The target is an aspartyl protease from Paenibacillus: MKIEYRDGLLFTEITVHFNGEKKVINNIVIDTGASHTLISQDEVDDIGIQVGDFILRDVLIDFTSFKYHNINGLLGLDILVKGKFNVDLENFKLSRS

The starting design is a 63-residue minibinder: SSLFNFKLDPESENFEEQVEQAMQEMMEELLEEAEEQGGDEKVKARIVVMFLRLLERWLRFRR

Computed backbone of the complex, before any changes:
Amino acid sequence: MKIEYRDGLLFTEITVHFNGEKKVINNIVIDTGASHTLISQDEVDDIGIQVGDFILRDVLIDFTSFKYHNINGLLGLDILVKGKFNVDLENFKLSRS
Amino acid sequence: SSLFNFKLDPESENFEEQVEQAMQEMMEELLEEAEEQGGDEKVKARIVVMFLRLLERWLRFRR
């Protein structure tokens, strides 16, 4: 999974799975300072979160109507730790061991 | 604008929405200030992330 480094932040994309459908959400900030993942999206039930090839279900994701300018949320430690992700700042890649 | 003119009522049925709205308005005022001072995208992005982190903490406390 590719990381875009700009504006002093690390951006990636995630895919939200719900009701048999998928939605790609760009401009998610990787944030080890966030305990929980927060997405600027209307709340939906029974979701899965996909980062690269990793899919996580049964995770409690916060949703907010809080919106600003090409930043659509935070990817927090809840997903980063549970998915065992490596944040590779040399190659700007989000990967799993 | 009246950044801190909100009257927050912890007993209100919509108190949580009041807090979230106040955060949104504070963020927007700081973004307007940043735009007036040069519109640096790095500064604006940092402001947004700061408020998203605050909101994440707030939503956590509601659980």
């Amino acid at each position: 999974m590719k990381i875009e480094y700009r504006d002093g932040l690390l951006f990636t994309e995630i895919t939200v799975h719900f009701n048999g459908e998928k939605k790609v959400i760009n401009n998610i900030v990787i944030d080890t300072g966030a305990s929980h993942t927060l997405i600027s999206q209307d709340e939906v039930d029974d979701i899965g979160i996909q980062v690269g090839d990793f899919i996580l279900r049964d995770v409690l994701i916060d949703f907010t109507s809080f919106k600003y300018h090409n930043i659509n949320g935070l990817l927090g430690l809840d997903i980063l730790v549970k998915g065992k992700f490596n944040v590779d700042l040399e190659n700007f890649k989000l990967s799993r061991s | 604008s009246s950044l801190f003119n909100f009257k927050l009522d912890p007993e209100s049925e919509n108190f949580e929405e009041q807090v979230e709205q106040a955060m949104q308005e504070m963020m927007e005022e700081l973004l307007e200030e940043a735009e007036e001072q040069g519109g640096d995208e790095k500064v604006k992005a940092r402001i947004v992330v700061m408020f998203l982190r605050l909101l994440e903490r707030w939503l956590r406390f509601r659980r």

The site combines hydrophobic strand residues (Leu9, Val29, Leu38, Leu74), a loop carrying Phe66 and Tyr68, and polar residues including Asp31, His36 and Asp62. The binder's second helix lay across it, while the first met the aromatic loop. Nothing here was measured: the structures are predictions, and each verdict on binding comes from scoring their interfaces.

The first mutant combined V49I, R57K and R63E. Binder Val49 had touched target Leu9, Arg57 had hydrogen-bonded to target Gly33 and Ser35, and Arg63 had met target Leu60 and Asp62. Predicted binding was about the same, so the starting design stayed. The isoleucine added target Val29 and Ile71, perhaps offsetting a glutamate placed beside the negative Asp62.

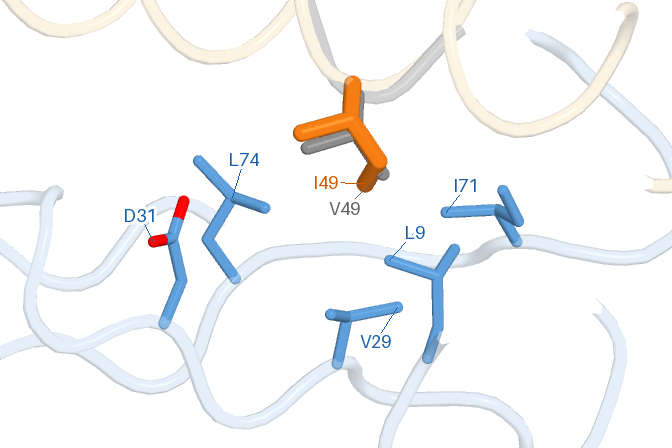
V49I is shown with target Leu9, Val29 and Ile71, the old side chain in gray, the new in orange and the target's residues in blue. Here and below, any dashes link polar atoms that lie close in one sampled model; only those that persist from model to model count as bonds in the text.

Next, Q24E and K44V changed a glutamine resting on target Phe66 and a lysine with no regular partner. Computed binding held level. The glutamate only grazed Phe66 while the valine reached target His69, possibly an even trade.

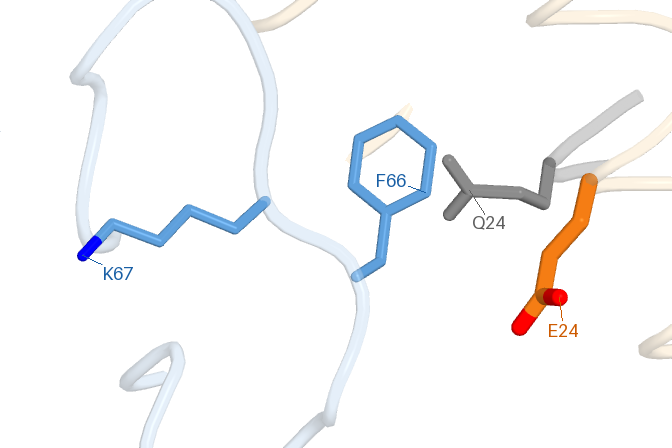
Q24E is shown with target Phe66 and Lys67.

L31R and R63K replaced the leucine against target Tyr68 and the arginine paired with target Asp62. The modelled interaction hardly changed. The lysine kept the salt bridge, and binder Leu30 took over the Tyr68 contact, which may have cushioned the mutations.

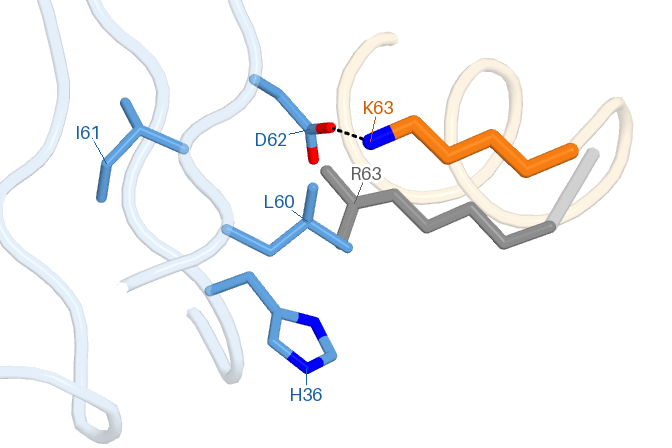
R63K is shown with target Leu60 and Asp62.

M27V, E56P and L59W altered residues that touched target Phe66, Ser35 and His36, and Asp62, respectively. By the score, this mutant was comparable to the start. The proline traded hydrogen bonds for contact with target Leu38, the valine added target Tyr68, and the tryptophan found little to hold. Proline usually strains a helix, so this tolerance is hard to explain.

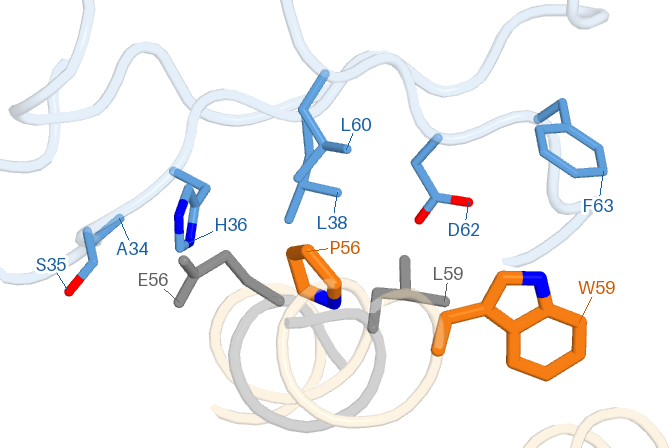
E56P and L59W appear with target His36, Leu38 and Phe63.

In M27D, E41S and A45L, the old methionine lay on target Phe66, the glutamate hydrogen-bonded to target His69, and the alanine skimmed the surface. Predicted binding again stayed put. The new aspartate bonded to His69 and the leucine reached target Asp7 and Ile71, but binder Leu55 left target Leu38 and Thr64, perhaps cancelling the gains.

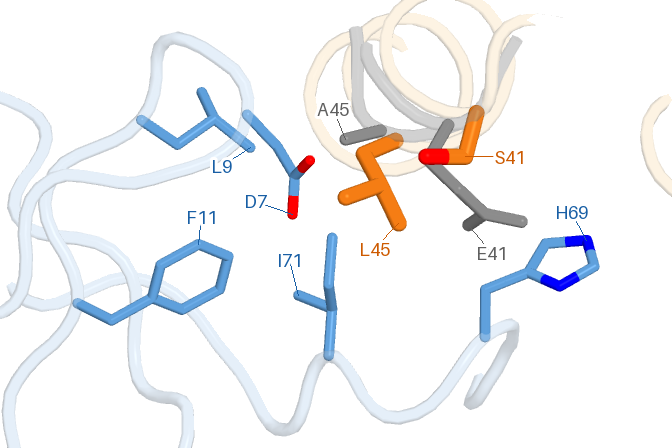
A45L and E41S appear with target Asp7, His69 and Ile71.

M23R, E41H and R53Y replaced a methionine near target Phe66, the glutamate bonded to target His69, and an arginine salt-bridged to target Asp31. The modelled interaction got far weaker, and the binder could not be placed reliably. Losing the salt bridge is a plausible cause, but the three mutations cannot be separated.

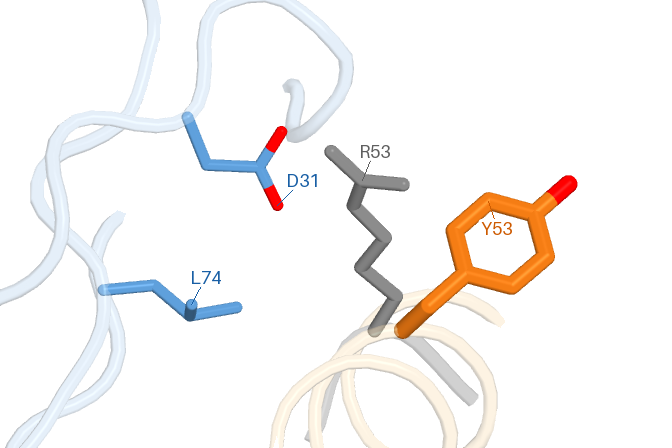
R53Y is shown with target Asp31 and Leu74.

L59K alone changed a leucine, late in the second helix, that leaned on target Asp62. Computed binding went up, making this the best design so far. The lysine kept that contact, reached target Leu38 and hydrogen-bonded to the backbone of target Phe63. Lysine probably suits this spot because its carbon chain can pack while its charged tip donates a hydrogen bond near an acidic residue.

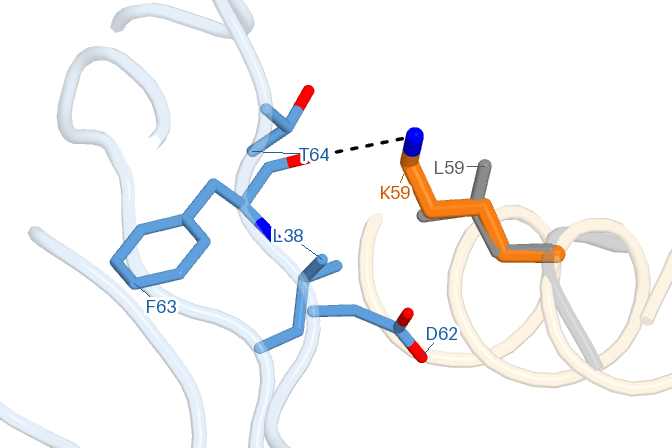
L59K is shown with target Leu38, Asp62 and Phe63.

On that background, L55F enlarged a leucine nestled among target Leu38, Thr64 and Phe66. Predicted binding was weaker. The ring lost Phe66, and binder Lys59 came off Leu38, suggesting that the bulkier shape fitted poorly and disturbed its neighbour.

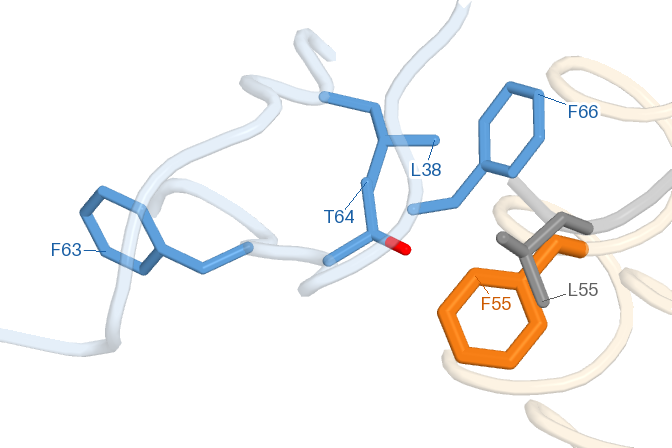
L55F is shown with target Leu38, Thr64 and Phe66.

L52M and E56M replaced a leucine on target Phe66 and Leu74 and a glutamate on target His36 and Leu38. The modelled interaction got stronger, and both mutations were carried forward with L59K. Binder Met52 added target Ile71 and Gly73, while Met56 gave up a backbone hydrogen bond and added target Ala34. Flexible, nonpolar side chains probably follow this surface better, though neither mutation was tested alone.

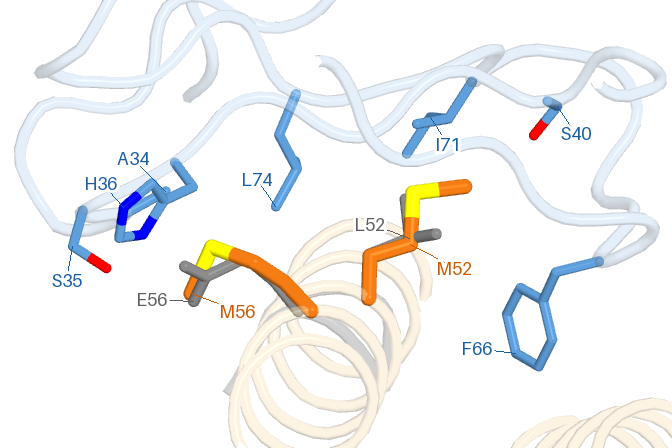
L52M and E56M appear with target Ala34, His36, Phe66 and Ile71.

A45K, L55N and R57E changed two lightly engaged residues and the leucine among target Leu38, Thr64 and Phe66. This mutant was inferior by the score. The lysine paired with target Asp7 but sat near the positive target Arg6, and the glutamate bonded to target Ser35. The asparagine bonded to target Tyr68 but lost Thr64 and Phe66, so the new polar contacts may not have repaid the lost packing.

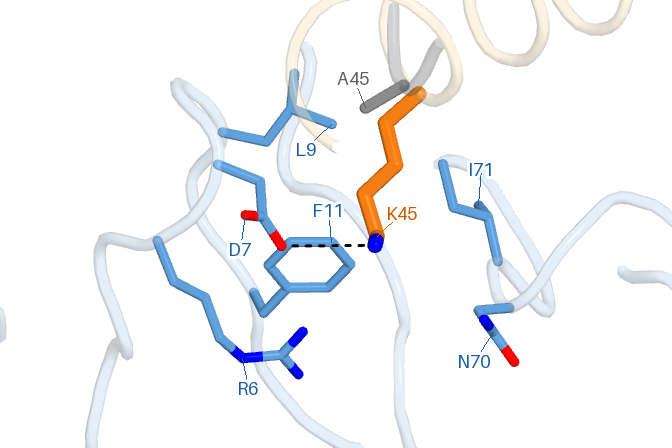
A45K is shown with target Arg6, Asp7 and Leu9.

M52F and R53S replaced the methionine spanning target Phe66 to Leu74 and the arginine on target Asp31 and Gly33. Computed binding was essentially unchanged, and neither was kept. The serine lost the salt bridge, while the ring added target Leu38, Ser40 and Asn72. Broader packing may have compensated, and the bridge was evidently dispensable in this combination.

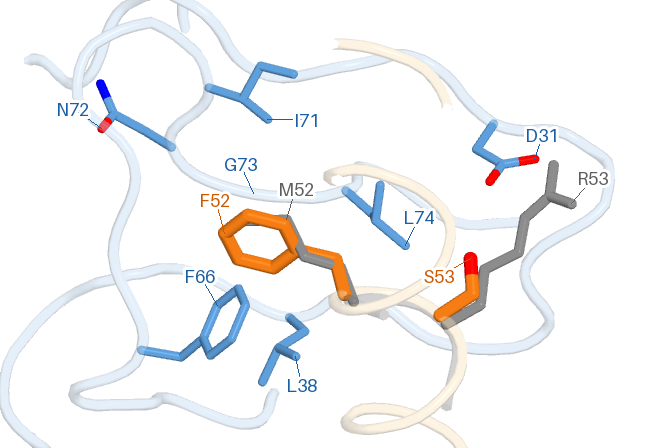
M52F and R53S appear with target Asp31, Leu38 and Phe66.

V49I and M56E changed a valine on target Leu9, Val29 and Leu74 and a methionine on target Ala34, His36 and Leu38. The modelled interaction weakened. The isoleucine swapped Leu74 for target Ile71, the glutamate lost Ala34, and binder Arg60 lost its salt bridge to target Asp62. Since V49I had been tolerated in the first mutant, the returning glutamate is the likelier cause.

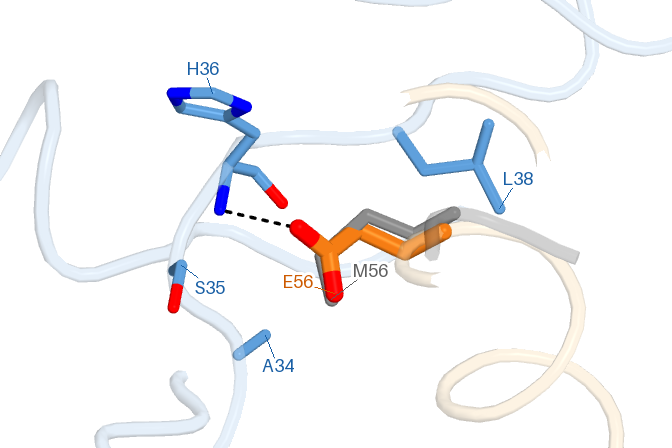
M56E is shown with target Ala34, His36 and Leu38.

R63V removed the binder's terminal arginine, which touched target Leu60 and paired with target Asp62. Computed binding went down. The valine made no lasting contact, probably for lack of reach. The lost salt bridge is an incomplete explanation, since an earlier mutant with glutamate here had held level.

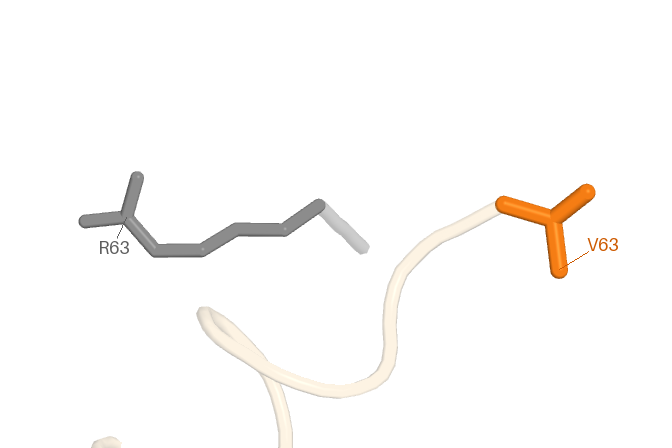
R63V is shown with the old binder laid onto the new pose.

L31N and E41D altered the leucine on target Tyr68 and a glutamate that now only brushed target Asp7 and Tyr68. Predicted binding came out weaker. The asparagine let go of Tyr68, and the aspartate touched target His69 but approached the like charge of Asp7. Repulsion may have contributed, as losing binder Leu31 had been tolerated before.

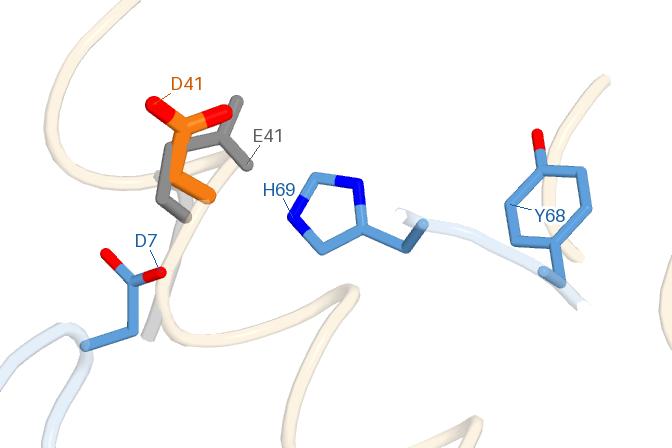
E41D is shown with target Asp7, Tyr68 and His69.

M52I, M56Y and K59D replaced the methionines on target Phe66 and His36, respectively, and the lysine bonded to target Phe63. Computed binding fell sharply. The isoleucine lost target Phe66, Ile71 and Gly73, and the tyrosine bonded to His36 but lost target Ala34. The aspartate gave up the Phe63 bond and faced target Asp62, so repulsion probably compounded poorer packing.

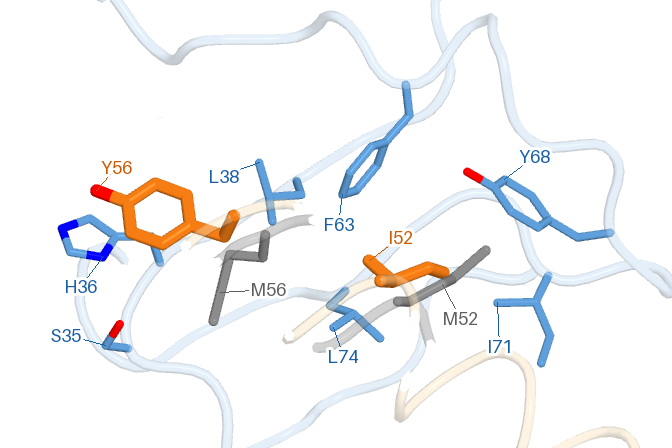
M52I and M56Y appear with target His36, Leu38 and Leu74.

E41Q, K42E and M56R changed a marginal glutamate, a lysine against target Asp7, and the methionine over target Ala34, His36 and Leu38. The result was far inferior by the score. The glutamine stayed marginal, the new glutamate added target Gly8, and the arginine kept the methionine's partners, though binder Leu55 lost Leu38. These shifts explain little, but burying the arginine's charge may have been costly.

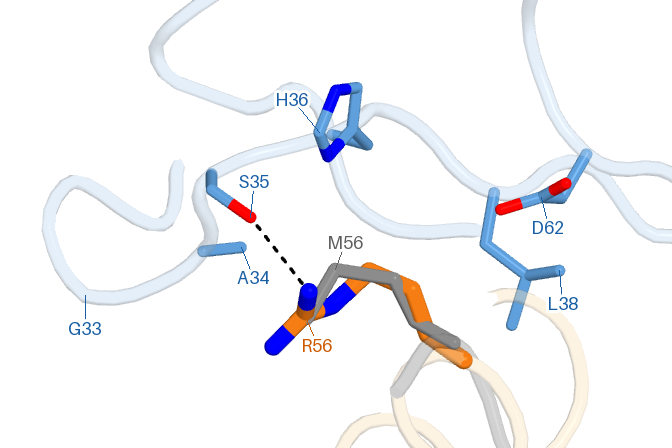
M56R is shown with target Ala34, His36 and Leu38.

G39A, K42E and R60Q replaced a loop glycine with no stable contact, the lysine on target Asp7, and an arginine engaging target His36, Leu60 and Asp62. Predicted binding was stronger, and all three were kept. The glutamine hydrogen-bonded to both His36 and Asp62, the glutamate touched Asp7 and target Gly8, and the alanine stayed unengaged. The glutamine's bridging may have helped, though no mutation was isolated. K42E's presence here also points to M56R as the previous mutant's likelier problem.

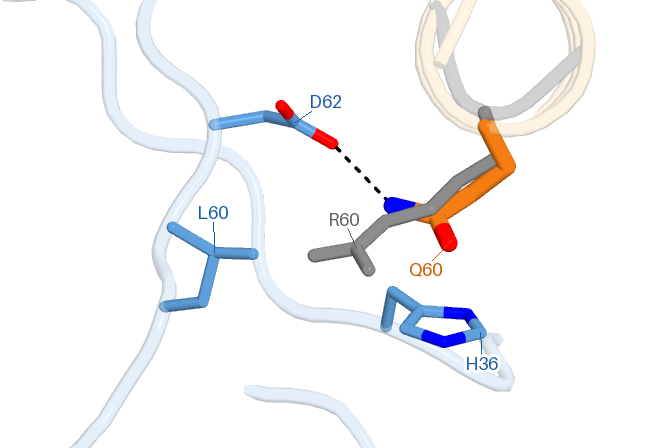
R60Q is shown with target His36, Leu60 and Asp62.

The best design overall, far superior to the start by the score, carried G39A, K42E, L52M, E56M, L59K and R60Q: SSLFNFKLDPESENFEEQVEQAMQEMMEELLEEAEEQGADEEVKARIVVMFMRLLMRWKQFRR

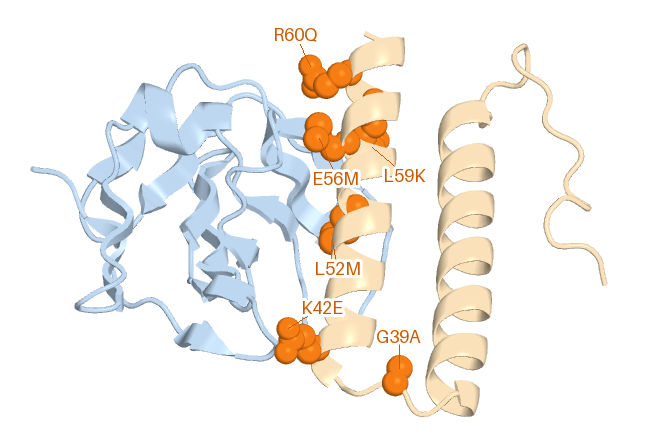
The final complex shows the target in pale blue and the binder in pale orange, with mutated side chains as orange spheres.

The predictions favor a second helix with a nonpolar centre: binder Val48 and Val49 against target Ile71 and Leu9, Met52 over target Phe66 and Leu74, and Leu55 and Met56 around target Leu38. Phenylalanine may also serve at 52. The first helix supports this by covering target Phe66 and Tyr68 with binder Met27 and Leu31.

Around that centre, they favor long hydrogen-bond donors: binder Lys59, Gln60 and Arg63 around target Asp62, with the more replaceable Arg53 at target Asp31. They disfavor phenylalanine at binder position 55 and valine at 63. Less certainly, because these mutations came in groups, they argue against a charge at 56, a polar residue at 55, and aspartate at 41 or 59 beside the target's own acids.